# Mutations in a nanobody designed against a YciI family protein

The target is a YciI family protein from Bacteroidota.

Target sequence: MKEFMLLIRTQGDHLAELSPEQQQQHLKKVMTYMGGLMQSGKLNSAQPLDMEGVIISGAAGKLKDGPFNETKEVIAGYFLVQANSLEEAIQIAKENPVFEDGTGARIEVRPIKVMEGING

Starting nanobody, numbered sequentially along the chain: QVQLQESGGGLVQAGGSLRLSCTVSGRTERIALMGWFRQAAGKGREFVAAMHWSIDFTYHTDSVKGRFTISKDSAKNTMYLQMNSLKPEDTAVYYCAHWKNPFQFFNINYVDNWGQGTQVTVSS

Predicted structure:
Amino acid sequence: MKEFMLLIRTQGDHLAELSPEQQQQHLKKVMTYMGGLMQSGKLNSAQPLDMEGVIISGAAGKLKDGPFNETKEVIAGYFLVQANSLEEAIQIAKENPVFEDGTGARIEVRPIKVMEGING
Amino acid sequence: QVQLQESGGGLVQAGGSLRLSCTVSGRTERIALMGWFRQAAGKGREFVAAMHWSIDFTYHTDSVKGRFTISKDSAKNTMYLQMNSLKPEDTAVYYCAHWKNPFQFFNINYVDNWGQGTQVTVSS
């Protein structure tokens, strides 16, 4: 199996616009999704990310920080999954509950680069 | 600051039942998920079941689904594992576990607190 990064991109804090009941249902769906992947050996790691943060940019000696929420699209979290192919990783991503709430979410699916002598 | 204490283990015949308890004390407002792992002799700890402490969510591993039921009594700060139709392969030390982050219930390395374990032995 190969590793794939699933980056969960949302329009702002999509959970903040949900009612408490909707937030609970979303969390239930996410935990169920993770449970299925864990039992099949396909989930390596996952984390939600806070909405707060900064972007550091520029060159050495001229670095600056700034808000990362200017575009309103943020990375709300990630899933690091094991799959036999990109096609399987895409199917795993399509099953993610984030698409069920109509929030304009996108999932960026990226193979993890294998570098000789580092992760191989 | 969360402290976990298991009880209810013992020796039981195949097909029998046991109920494990896990009493929670200390900083209980920090609890998000509670659950059970088990460790058979010569094997690693494996996930059995989890529940969210404040919302209506439970999850059971496939090998115990339909036979084991995780539950709680919030007034007693106690989590339970009802184990029915026990089989010899259920023999293990059972550990109560706590997680602050619901996104990590699948990952044993992110368990924030463990109980001391209680032995369950199922004779054939």

All structures and changes in binding described here are computed predictions rather than measurements.

## Leu33→Glu

Leu33, in the binder's CDR1, rests against target Met31. With glutamate in its place, the predicted association is on par with that of the starting design, which is retained. Glu33 only grazes Met31, suggesting that the leucine contact is dispensable.

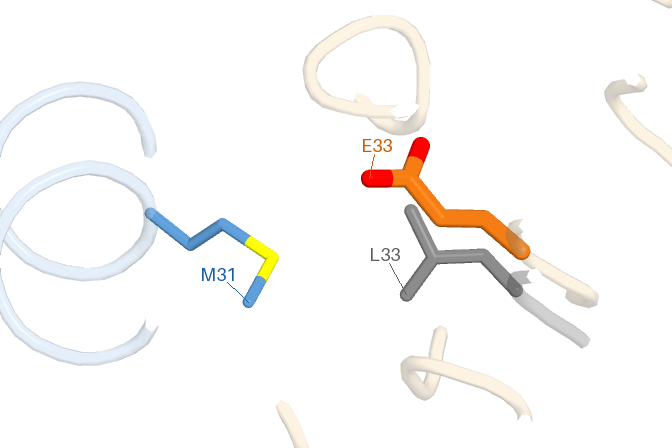
Leu33→Glu beside target Met31, with the old side chain in gray, the new one in orange and the target in blue. Each close-up shows one of several predicted models, with close polar atoms joined by dashes; the text follows the consensus of the predictions, so the two can differ.

## Tyr59→Arg

Tyr59 in CDR2 lies against target Gly35 and Gln39, hydrogen bonding to Gln39 and the backbone of Gly35 and Gly36. The computed verdict on arginine is neutral, and tyrosine stays. Arg59 keeps the Gly35 contact and the Gln39 bond but loses the backbone bonds. A new salt bridge between binder Asp56 and target Lys28 may compensate.

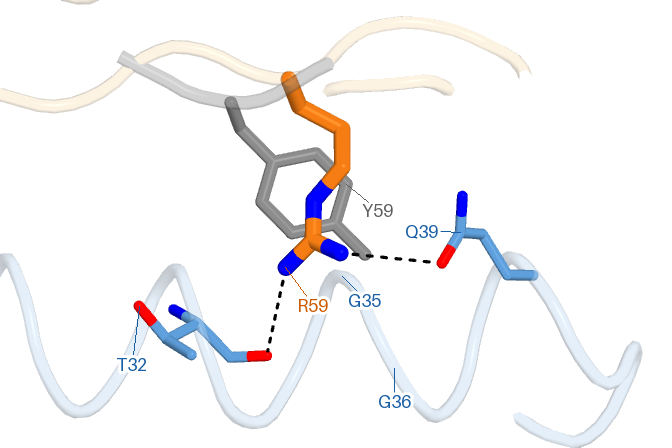
Tyr59→Arg with target Gly35, Gly36 and Gln39.

## Leu33→Val

Valine shortens the binder side chain that meets target Met31. The predicted effect is strongly favorable, and this becomes the best design so far. Val33 hardly reaches Met31, but CDR2 contacts shift: Asp56 forms a salt bridge with target Lys28, Phe57 trades Lys28 for Thr32, and Tyr59 leans on Met38 instead of Gln39. Glutamate also withdraws from Met31 without benefit, so a small nonpolar residue may specifically help the neighboring loop settle.

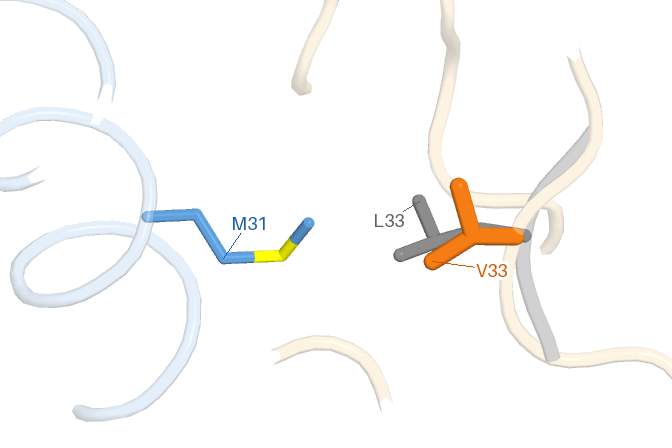
Leu33→Val beside target Met31.

## Phe103→Tyr

Phe103 in CDR3 sits among target Val30, Met34, Ala46, Gln47, Pro48 and Phe79, between helix and strands. For the binder carrying tyrosine, modelled association roughly matches the best design so far, which stands. Tyr103 loses contact with Ala46 and Phe79 but keeps the rest, so the largely nonpolar pocket appears to tolerate a hydroxyl.

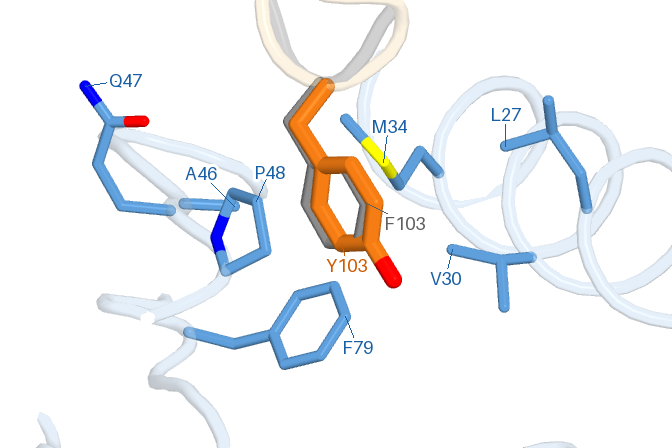
Phe103→Tyr among target Val30, Met34, Pro48 and Phe79.

## Phe57→Tyr

Phe57 in CDR2 covers target Met31 and Thr32. Tyrosine is predicted to be neutral and is not adopted. It preserves both contacts and hydrogen bonds to the Met31 backbone, a gain perhaps cancelled by the cost of taking its hydroxyl out of water.

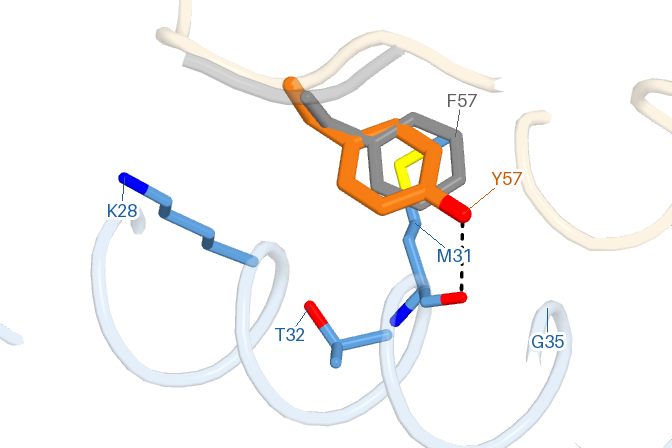
Phe57→Tyr with target Met31 and Thr32.

## Ile55→Tyr

Ile55 in CDR2 contacts Gln24, Leu27 and Lys28 on the target helix. Tyrosine here is unfavorable for predicted binding, so isoleucine remains. Tyr55 still meets Gln24 and Leu27 but leaves Lys28, which also loses its salt bridge to binder Asp56. The bulky ring may disturb the loop's fit around that lysine.

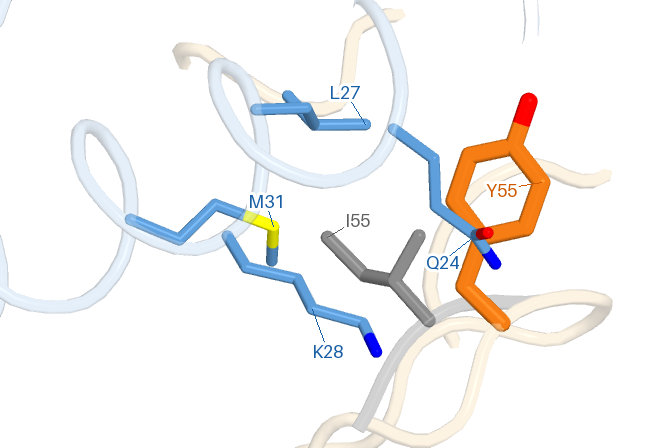
Ile55→Tyr with target Gln24, Leu27 and Lys28.

## Phe103→Tyr/Tyr110→Arg

This design changes two CDR3 residues: Phe103, in the pocket between helix and strands, and Tyr110, which only brushes target Gln47. Its predicted association is favored over the best design so far, and both mutations are carried forward with Val33.

Tyr103 now keeps all the phenylalanine's contacts, while Arg110 remains at the margin of Gln47. Because Phe103→Tyr alone is neutral, the gain probably requires Arg110, by itself or together with Tyr103. The contacts do not reveal why.

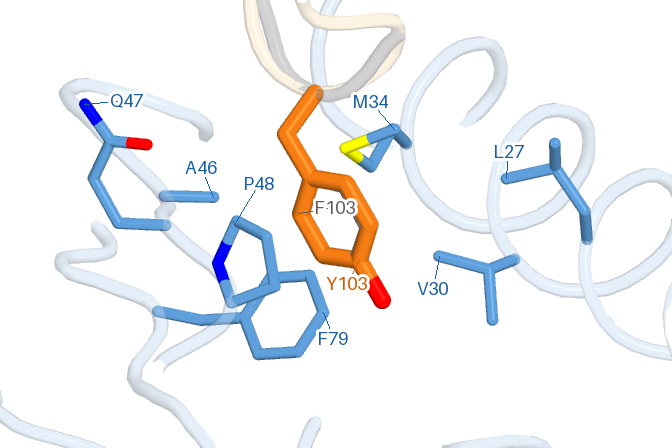
Phe103→Tyr in the double mutant, among target Val30, Met34, Ala46, Pro48 and Phe79.

## Gln104→Thr

Gln104 in CDR3 hydrogen bonds to the backbone of Ala46 in a target strand. The computed verdict on threonine is a loss, and glutamine is kept. Thr104 makes only glancing contact with target Ala46 and Gln47; although polar, it is probably too short to supply the bond.

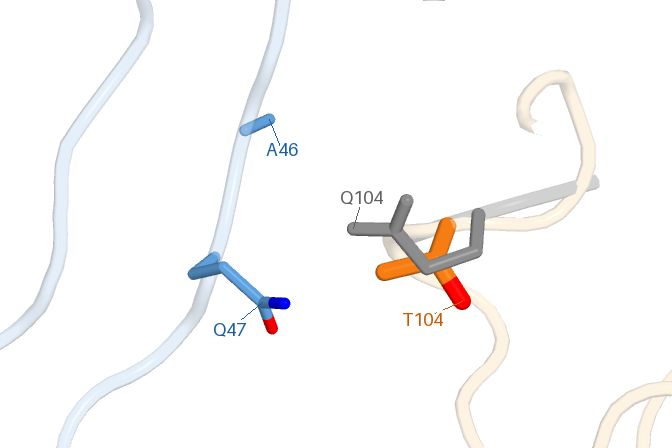
Gln104→Thr beside target Ala46 and Gln47.

## Tyr59→Arg in the triple mutant

Binder Tyr59 now rests on target Gly35 and Met38 and bonds to the Gln39 backbone. In this setting arginine is modelled as unfavorable and is set aside. Arg59 touches Gly35 and bonds to its backbone, but gives up Met38 and Gln39. The salt bridge to target Lys28 that accompanies this mutation in the starting design is already present, possibly leaving nothing to offset the losses.

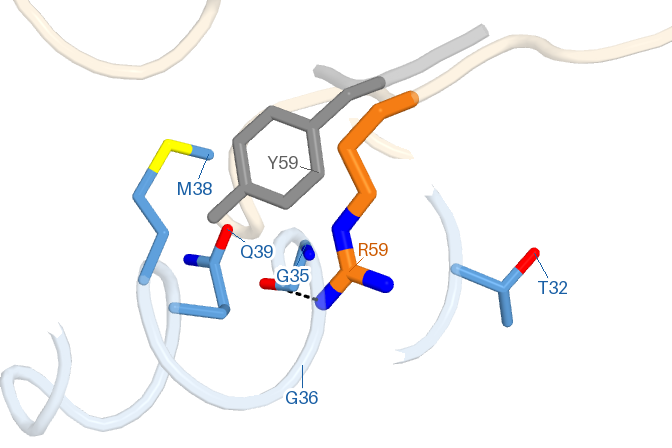
Tyr59→Arg with target Gly35, Met38 and Gln39.

## Phe105→His

Phe105 in CDR3 lies across target Met31, Met34 and Met38. With histidine, predicted association is disfavored relative to the best design so far, which is unchanged. His105 keeps Met34 but shifts toward target Leu43, Ser45 and Ala46, bonding to the Ala46 backbone, and the salt bridge to Lys28 disappears. A polar ring likely suits the methionine patch poorly.

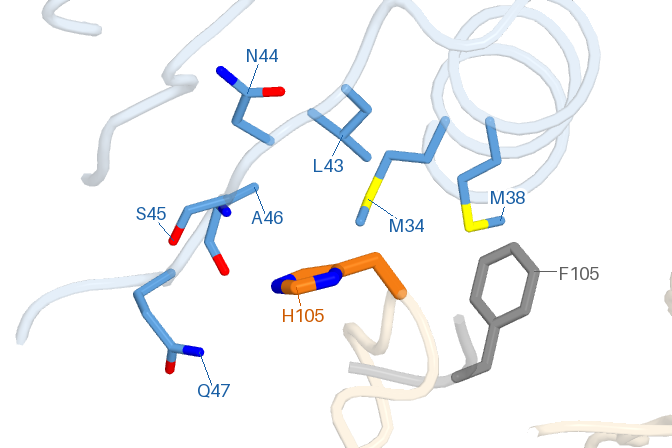
Phe105→His with target Met34, Met38, Leu43, Ser45 and Ala46.

## Phe57→Leu/Asn101→Glu

Binder Phe57 contacts target Met31 and Thr32, while Asn101 in CDR3 hydrogen bonds to target Gln47. Replacing them with leucine and glutamate brings a large predicted loss, and neither is kept.

Leu57 touches Lys28 and Met31, and Glu101 finds no stable partner. The salt bridge to target Lys28 and the bonds from binder Tyr59 and Asp62 to target Gln39 also vanish. This broad loss of polar contacts may explain the result, but the two mutations' effects cannot be separated.

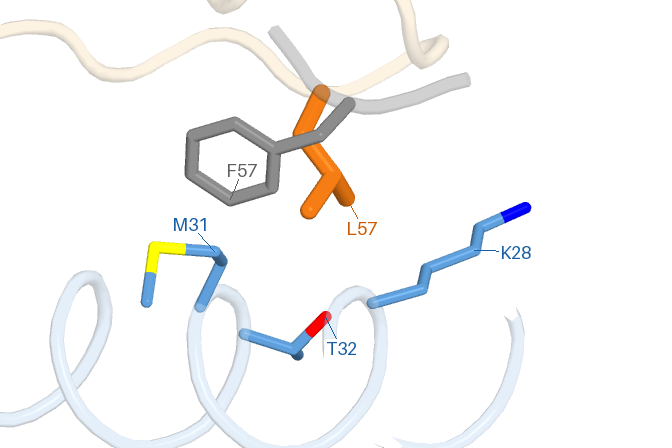
Phe57→Leu with target Lys28, Met31 and Thr32.

## Phe105→Leu

Leucine replaces the binder ring that spans target Met31, Met34 and Met38. It has essentially no predicted effect, and phenylalanine stays. Leu105 reaches only Met31, while binder Phe106 picks up Met34. The salt bridge to Lys28 is lost here as with histidine, so nonpolar character more plausibly explains the difference between the two replacements.

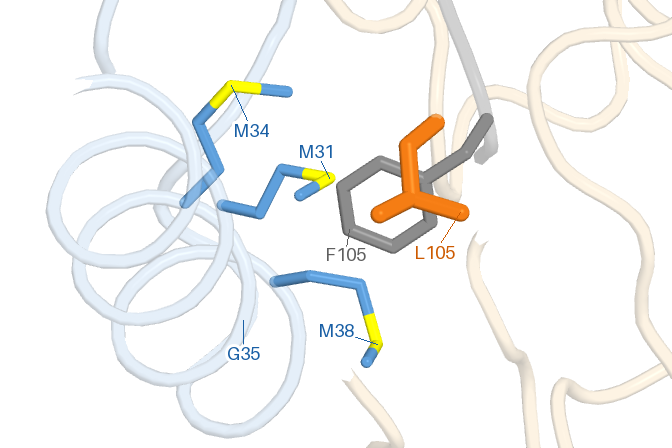
Phe105→Leu with target Met31, Met34 and Met38.

## Phe106→Gly

Phe106 in CDR3 leans on target Met38, Leu43 and Asn44. For the binder carrying glycine, computed association is favored over the best design so far, and the mutation is adopted. Gly106 scarcely meets Met38, and binder Tyr59 loses its bond to the target Gln39 backbone. Contacts therefore do not explain the gain; glycine might relieve crowding or backbone strain.

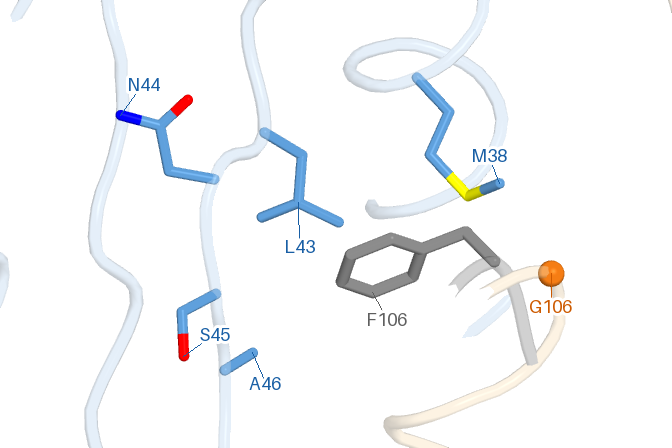
Phe106→Gly with target Met38, Leu43 and Asn44.

## Tyr59→His

Binder Tyr59 now lies along target Gly35, Met38 and Gln39. The predicted verdict on histidine is neutral, so tyrosine is retained. His59 touches only Gly35, but new hydrogen bonds, from binder Asp62 to target Gln39 and from binder Gln104 to target Gln47, may balance the reduced packing.

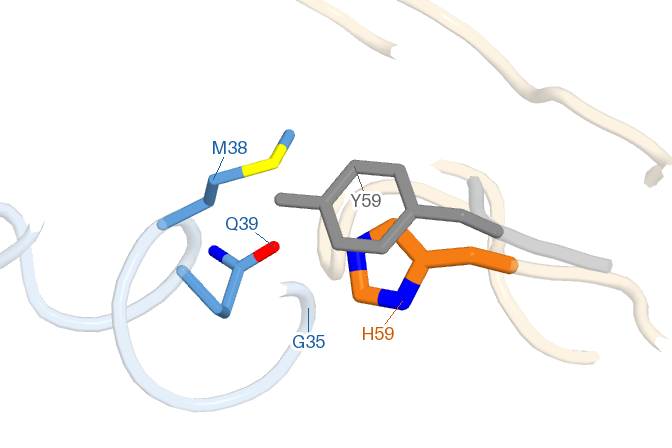
Tyr59→His with target Gly35, Met38 and Gln39.

## Asp56→Ser

Asp56 in CDR2 holds target Lys28 through a salt bridge and a hydrogen bond from its own backbone. Serine leaves modelled binding about the same and is not carried forward. Only the backbone bond survives, suggesting that the charge pair contributes little.

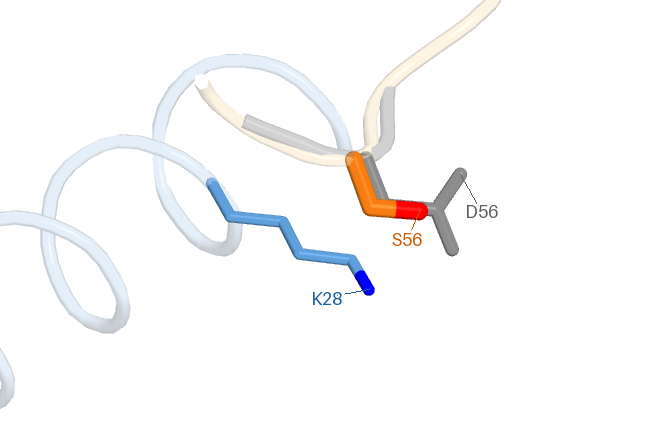
Asp56→Ser beside target Lys28.

## The resulting design

The best design overall carries Leu33→Val/Phe103→Tyr/Phe106→Gly/Tyr110→Arg. It is predicted to bind far better than the starting nanobody, and its interface is modelled with confidence.

Final sequence: QVQLQESGGGLVQAGGSLRLSCTVSGRTERIAVMGWFRQAAGKGREFVAAMHWSIDFTYHTDSVKGRFTISKDSAKNTMYLQMNSLKPEDTAVYYCAHWKNPYQFGNINRVDNWGQGTQVTVSS

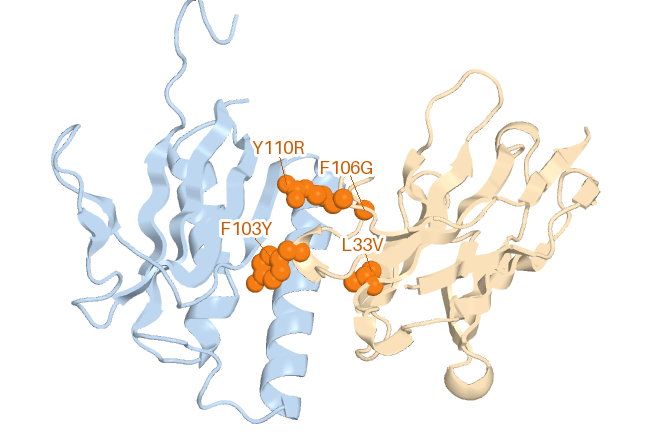
The final complex, with the target in pale blue, the binder in pale orange and the mutated side chains as orange spheres.

## What the predictions favor

The predictions favor nonpolar coverage of the target's helical face. Binder His52, Phe57 and Pro102 surround target Met31, Ile55 meets Gln24, Leu27 and Lys28, and Phe105 spans the methionines, with leucine tolerated in its place. Phenylalanine or tyrosine serves at position 57, and also at 103, in the pocket beside target Pro48. Tyrosine or histidine suits position 59, over target Gly35.

Hydrogen bonds border this core, linking binder Gln104 to the target Ala46 backbone, Asn101 to Gln47, Asp62 to Gln39, and the Asp56 backbone to Lys28. Reach appears to matter at 104, whereas charge at 56 seems optional.

The predicted gains come with little direct contact added by the mutated residues: they involve valine at 33, glycine at 106, and Arg110 paired with Tyr103. The predictions argue against a bulky ring at 55, a short side chain at 104, a polar ring at 105, arginine at 59 in the improved binder, and Leu57 combined with Glu101.